A nanobody against an Actinomycetes DUF3892 domain-containing protein

Target sequence: MAVQITHVRFSGFQKTHEAISTFRWKNDGDGDTGDSSKAEMVDYLDNRGGRAFVSSGANRVEVGTVHPSGGTPYLRTYADKVWTNNLLSLPTF

Starting nanobody: DVQLVESGGGLVQPGGSLRLSCAYSGSTFRLYEVDWYRQAPGKERELVAGIIVGIGTAADSTNYADSVKGRFTISRDSAKNTVYLQMNSLKPEDTAVYYCNAFFQDGRRLYEYWGQGTQVTVSS

The two are predicted to dock like this:
């Protein structure tokens, strides 16, 4: 099942992908909403067959995971093999 | 397993040149990005130069720290699985350990790797 990420929360002053601590989402199938931590979102995408998207006008940009060497995985958008910054443009909460 | 091996460091006089190499191996994934970082003793690691690999007919995208613009050039040779940092007009403040940092893409996953580093010393 797929979710749309609608808002992000940053853990510090810098607005970087690594600093997003919490994601607000909406489930496409049933309309449920929720907030999930970075770790929960990574697990959803990597291990539970989940998919996540960010709206870009009439289109969607898929969300993937980034796996730093020795660090904590985090989320970033990508389209056609190009990694983009759509999460950083979302409203905060 | 992915391996990144830096080479080409050494001792050089001010005004001299060095070419660093970052040779990568062990990945079946697509190379997405390579960055060079440096860290001098007692200082924080800083980004020096980066290259994002172009897709299809698109050209690679490069960027540089202000402190090295016009002196350093990042490039790649995909046939040799190597990214280079050409360093010209070297200054004592360029003395640091230089690290290669690479990202490989597997679908919706991006994996980061680091090399062990190579020492560059600019001294009279």
């Amino acid at each position: 099942m797929a979710v749309q990420i609608t808002h992000v929360r940053f853990s510090g002053f810098q607005k970087t992908h690594e600093a997003i601590s919490t994601f607000r989402w909406k489930n496409d199938g049933d309309g449920d909403t929720g907030d999930s931590s970075k770790a929960e979102m990574v697990d959803y995408l990597d291990n539970r067959g989940g998919r996540a998207f960010v709206s870009s006008g009439a289109n969607r940009v898929e969300v993937g995971t980034v796996h730093p060497s020795g660090g904590t995985p985090y989320l970033r958008t990508y389209a056609d093999k190009v990694w983009t910054n759509n999460l950083l443009s979302l409203p905060t909460f | 397993d992915v391996q990144l091996v830096e080479s080409g460091g050494g001792l050089v006089q001010p005004g001299g040149s060095l070419r660093l190499s970052c040779a990568y191996s062990g990945s079946t994934f697509r190379l997405y990005e390579v960055d060079w970082y440096r860290q001098a003793p007692g200082k924080e690691r800083e980004l020096v130069a980066g290259i994002i690999v172009g897709i299809g007919t698109a050209a690679d995208s490069t960027n540089y720290a202000d402190s090295v613009k016009g002196r350093f050039t990042i490039s790649r040779d995909s046939a040799k699985n190597t990214v280079y940092l050409q360093m010209n007009s070297l200054k004592p403040e360029d003395t640091a350990v230089y690290y290669c940092n690479a990202f490989f893409q597997d679908g919706r996953r991006l994996y980061e790797y680091w090399g062990q580093g190579t020492q560059v010393t600019v001294s009279s």

In the starting complex, the binder's CDR3 pairs its backbone with the target strand at T65 and H67 and forms salt bridges to target E62 and D46. CDR1 and CDR2 reach a target loop carrying K81 and W83. Numbering runs sequentially along each chain, not by an antibody scheme, and every replacement is in the binder. All complexes here are modeled, and the binding outcomes are predicted from them rather than measured.

1. Q: Are I55M in CDR2 and F103P in CDR3 together harmful or helpful to the complex? A: Very harmful, by prediction. Binder I55 rests against target K81 and F103 grazes target V66, but the variant has no reliable pose. Proline may distort the base of CDR3, though neither replacement can be blamed alone. The starting design remains the current lead.

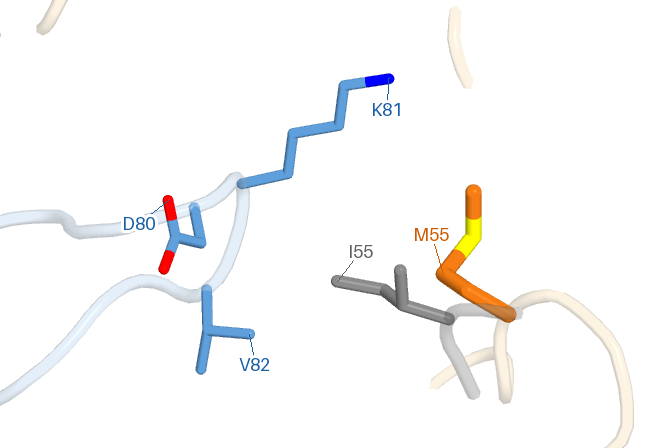
I55M laid onto the earlier pose near target D80, K81 and V82, with the old side chain gray, the new one orange and target residues blue. Throughout, dashed lines are the polar contacts of just the one model drawn; the text follows the consensus of the predictions, so the two can differ.

2. Q: My budget covers only variants expected to improve binding. Does L110V in CDR3 qualify? A: It doesn't; predicted binding goes down. Like leucine, valine pairs its backbone with target T65 and H67 and packs against V66 and W83. Some packing appears elsewhere, but binder Q105 loses target W83, and R108 loses its hydrogen bond to target L45. The shorter side chain may seat the loop differently.

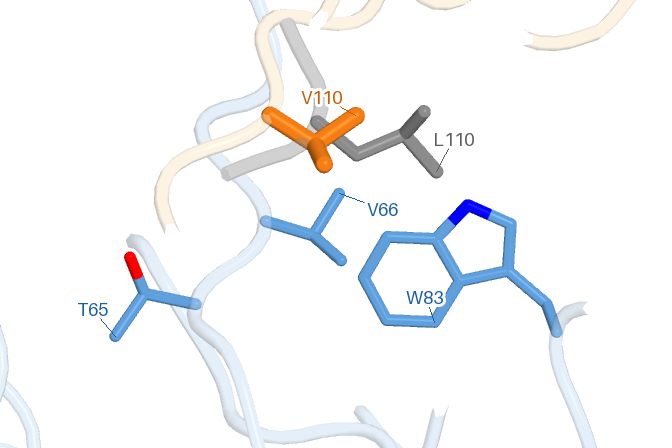
L110V beside target T65, V66 and W83.

3. Q: Would F103L in CDR3 make the binder better? A: Probably, yes; predicted binding improves, and this becomes the current lead. Leucine only brushes target V66 and R76, but the pose shifts. Binder E33 gains a salt bridge to target R76, and framework L47 and N63 settle against target W83, while binder Y32 leaves W83 and I55 leaves target K81. Removing the bulky ring plausibly allows this new fit.

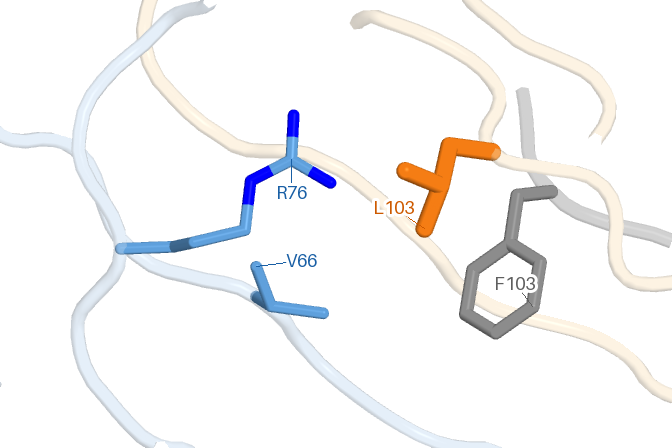
F103L with target V66 and R76.

4. Q: What is Q105M in CDR3 likely to do to binding? A: Likely enhance it, and the current lead takes it on. In the shifted pose glutamine has no stable partner, whereas methionine packs against target Y78. A flexible, nonpolar side chain appears to suit that aromatic ring.

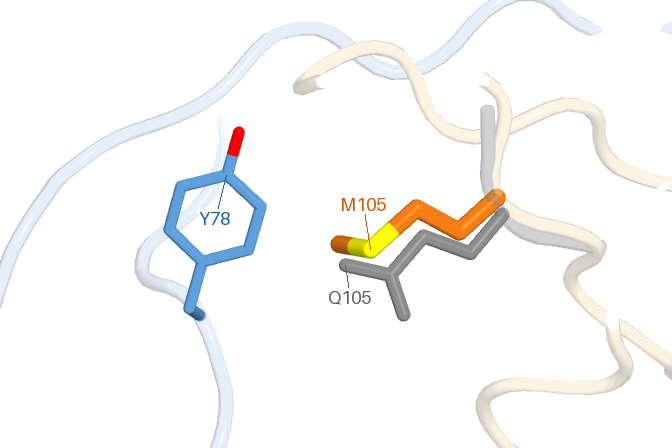
Q105M next to target Y78.

5. Q: Do E33D in CDR1 and E112D in CDR3 help or harm the complex? A: The prediction is severe harm. Binder E33 bridges to target R76, while E112 packs against target V66, pairs its backbone with H67 and S69, and hydrogen-bonds to Y74. With both shortened, no dependable pose emerges. Charge is preserved, so reach may matter at one or both positions.

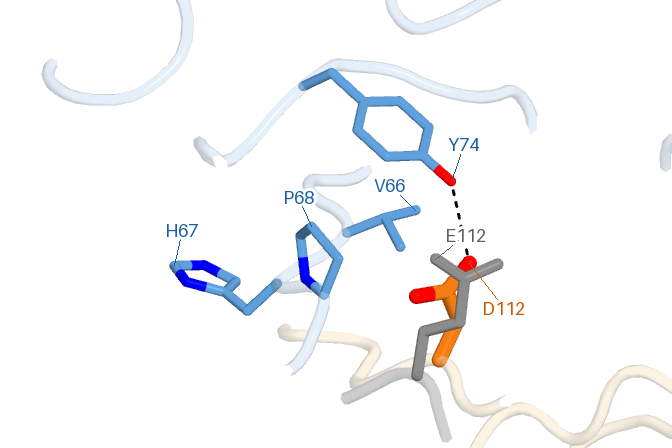
E112D among target V66, H67, P68 and Y74.

6. Q: If I can afford only improvements, does the CDR2 pair I52L and I55E qualify? A: It qualifies; predicted binding goes up, and both are carried forward. Binder I52 has no lasting contact, but leucine reaches target A79 and K81. Binder Y32 also gains packing on A79, and S61 on K81. Position 55 has no steady partner before or after. Leucine's shape is a plausible explanation, but neither replacement is tested alone.

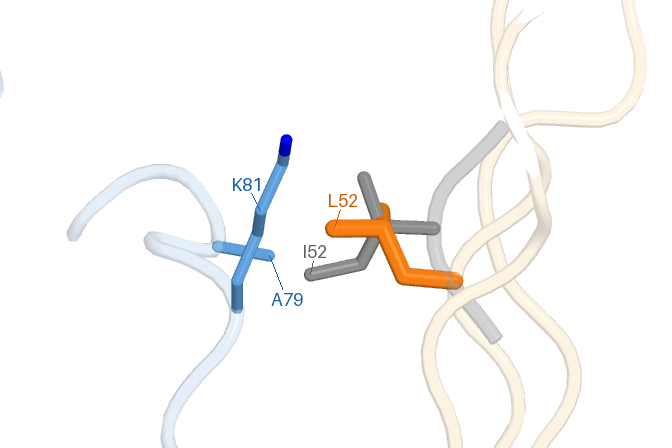
I52L alongside target A79 and K81.

7. Q: Would L103E in CDR3 improve the binder? A: Probably not; it looks far worse in the model. Leucine's light touch on target V66 and R76 gives way to salt bridges with R76 and K81, and binder D35 also bridges to K81. However, binder S61 loses K81, and E112 loses its hydrogen bond to target Y74. Stripping water from the new charge may cost more than the bridges return.

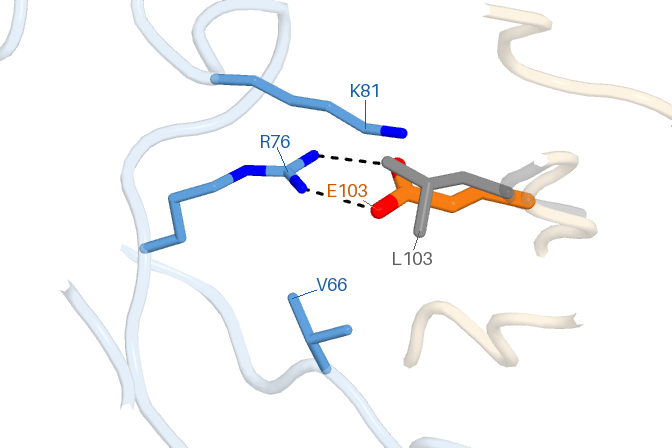
L103E near target V66, R76 and K81.

8. Q: What are Y32H in CDR1 and R108Y in CDR3 likely to do to binding? A: Likely diminish it greatly. Binder Y32 packs on target A79 and hydrogen-bonds to its backbone; histidine merely skims R76 and Y78. Tyrosine at 108 packs on target Y78 but gives up arginine's salt bridge to E62 and hydrogen bonds to G50 and Y78. Binder L52 also loses A79. Either replacement could drive the decline.

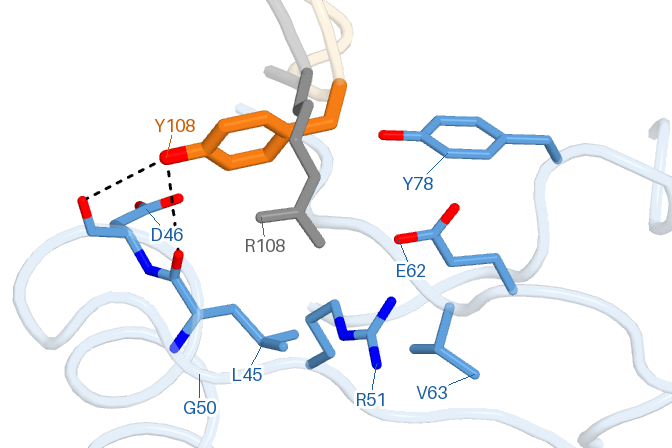
R108Y with surrounding target residues, including G50, R51, E62 and Y78.

9. Q: Is L110I in CDR3 harmful or helpful? A: Harmful, the model predicts. Isoleucine keeps the backbone pairing with target T65 and H67 and the packing against V66 and Y78. Only binder S61's contact with target K81 disappears, so the contacts explain little. Like valine, isoleucine branches next to the backbone, which may fit less well here.

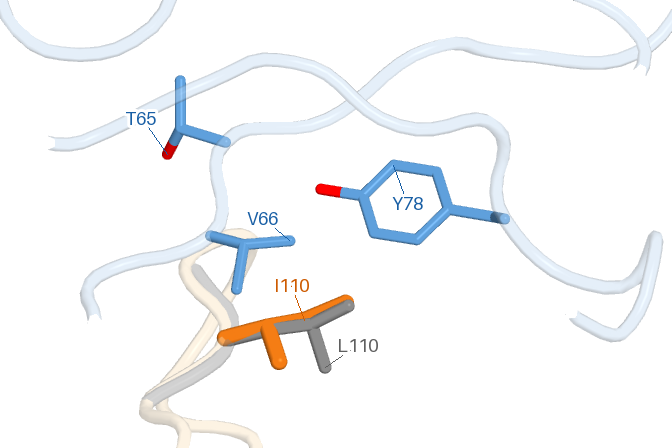
L110I beside target T65, V66 and Y78.

10. Q: I can fund only variants that bind better. Does the CDR3 pair R109I and Y113E qualify? A: It doesn't; predicted binding is flat, so neither is kept. Isoleucine still packs on target D46 and H67 but lacks arginine's salt bridge and hydrogen bond to D46. Position 113 trades packing on target S69 for a hydrogen bond, and binder E112 gains packing on target P68. The D46 bridge may be dispensable, or the gains may offset its loss.

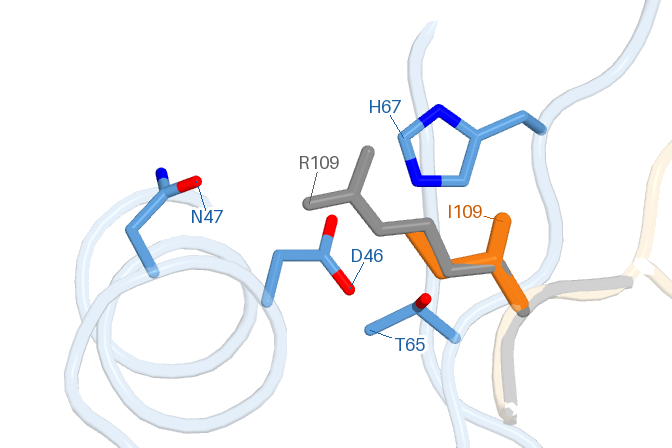
R109I near target D46, N47, T65 and H67.

11. Q: Would Y113N in CDR3 make the binder better? A: Probably not; predicted binding looks unchanged, and the current lead stays. Tyrosine lies against target S69, which asparagine scarcely reaches, and binder S61 loses target K81. The ring apparently contributes little.

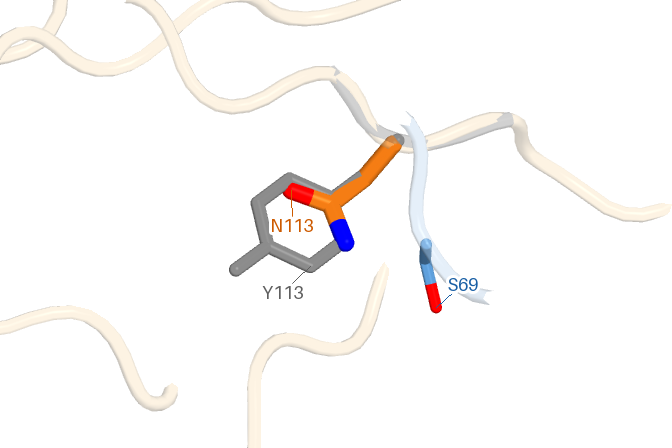
Y113N next to target S69.

12. Q: What is G56S in CDR2 likely to do to binding? A: Likely nothing, and it is not adopted. Neither glycine nor serine holds a contact with the target, so a small side chain here seems to be tolerated without adding anything.

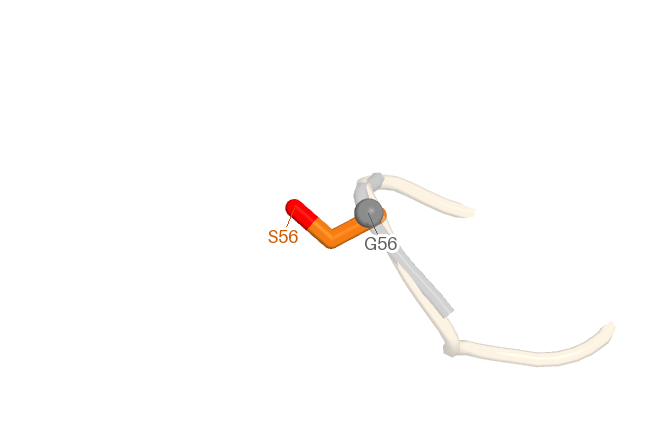
G56S, with no target residue close enough to draw.

13. Q: Does E112Y in CDR3 help or harm the complex? A: It is predicted to harm it badly. Glutamate packs against target V66 and Y74, hydrogen-bonds to Y74, and pairs its backbone with H67 and S69. Tyrosine would remove a like charge near target E18, yet the model finds no convincing pose. The ring may be too bulky for this spot.

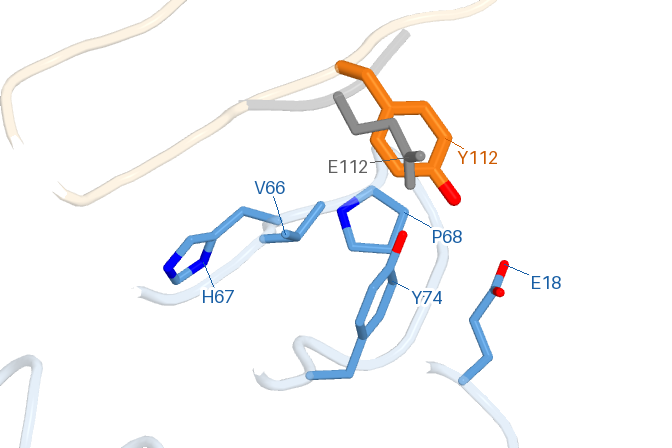
E112Y among target E18, V66, H67, P68 and Y74.

14. Q: With a budget only for gains, should I order G50P in CDR2 with L110V in CDR3? A: No; predicted binding falls steeply. Binder G50 lightly touches target W83, and L110 sits on the target strand at T65 to H67. The variant cannot be placed with confidence. Proline may strain the binder's backbone, but this pair cannot separate that effect from valine's.

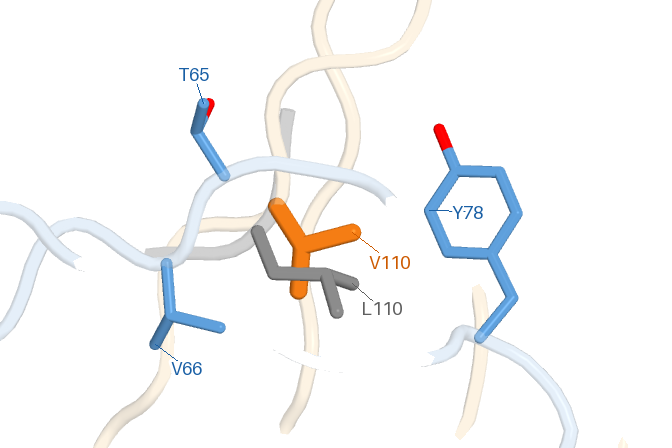
L110V by target T65, V66 and Y78.

15. Q: Would L110V alone improve the current lead? A: Probably not; the prediction is far worse. Valine keeps target V66 and H67 but loses the packing on Y78 and the backbone bond to T65. Binder Y32 and L52 both stop packing on target A79, though L47 gains target V82. Leucine's shape seems to hold CDR3 in place, and valine is costly even without the proline.

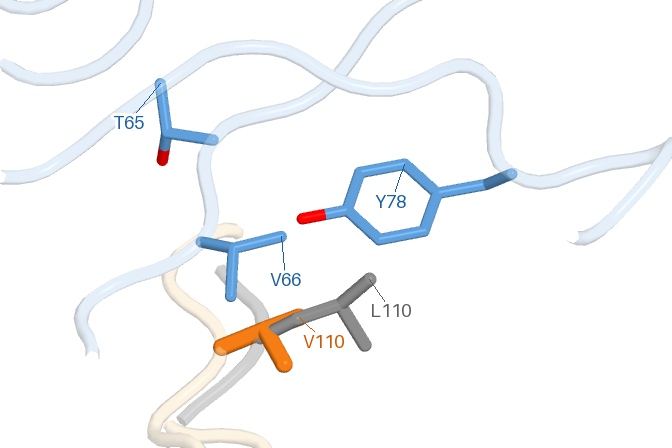
L110V with target T65, V66 and Y78.

16. Q: What is R108S in CDR3 likely to do to binding? A: Likely weaken it sharply. Serine keeps the backbone hydrogen bond to target Y78 but loses the salt bridge to E62 and the bond to G50's backbone. Binder Y32 also loses its packing on target A79. Arginine's long, charged reach appears to outweigh any repulsion from nearby target R51.

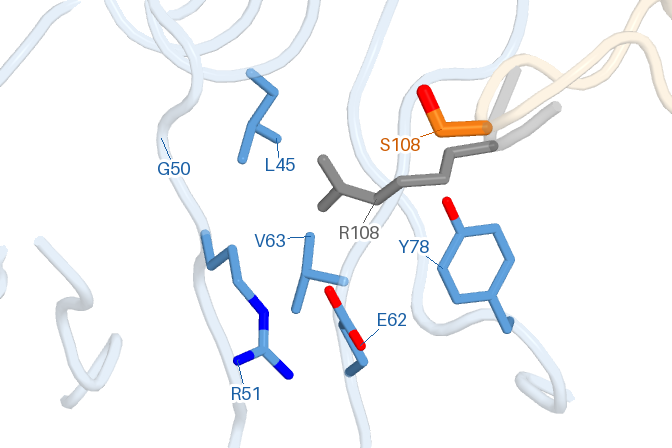
R108S with nearby target residues, including G50, R51, E62 and Y78.

17. Q: Is Y32N in CDR1 harmful or helpful? A: Very harmful, according to the prediction. Tyrosine's packing and hydrogen bond at target A79 vanish, leaving asparagine just grazing R76. A new hydrogen bond from binder E44 to target Q14 does not compensate. Asparagine, like histidine, is probably too short to reach A79.

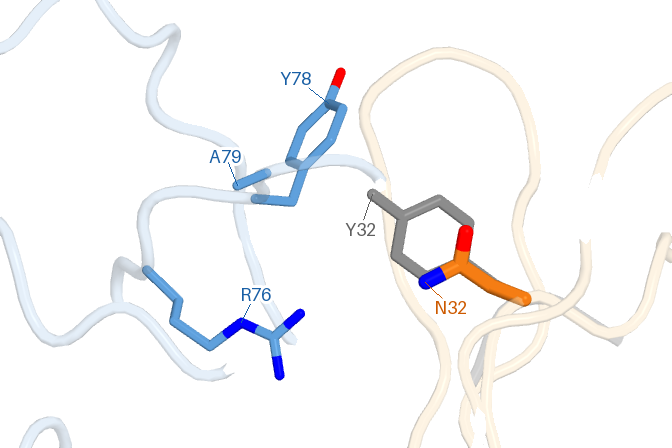
Y32N near target R76, Y78 and A79.

The best design overall carries I52L, I55E, F103L and Q105M. Its interface is modeled with confidence, and it is predicted to bind far better than the start.

Final nanobody: DVQLVESGGGLVQPGGSLRLSCAYSGSTFRLYEVDWYRQAPGKERELVAGILVGEGTAADSTNYADSVKGRFTISRDSAKNTVYLQMNSLKPEDTAVYYCNALFMDGRRLYEYWGQGTQVTVSS

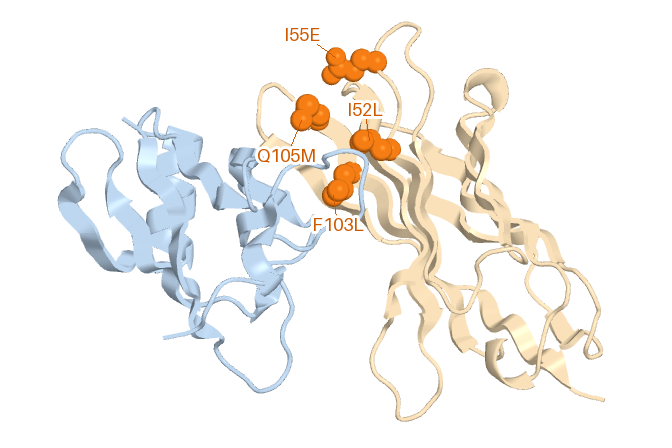
The whole final complex, with the target pale blue, the binder pale orange and side chains that differ from the start as orange spheres.

The predictions favor a CDR3 that pairs its backbone with target T65, H67 and S69 and carries three particular side chains. These are arginine at 108 to reach target E62 and G50, leucine at 110 against V66 and Y78, and glutamate at 112 to hydrogen-bond with Y74.

At the target loop from Y78 to W83, they favor methionine at binder 105, tyrosine at 32 and leucine at 52, although that leucine is tested only with I55E. Leucine at 103 goes with the preferred pose, in which binder E33 bridges to target R76 and framework L47 and N63 meet target W83. Binder positions 56 and 113 look tolerant, and 109 may be too.

The predictions argue against valine or isoleucine at 110, shorter side chains at 32 and 108, and tyrosine at 112. They also disfavor glutamate at 103, despite its new salt bridges. Prolines at 50 and 103 and aspartates at 33 and 112 are suspect, but appear only in paired replacements.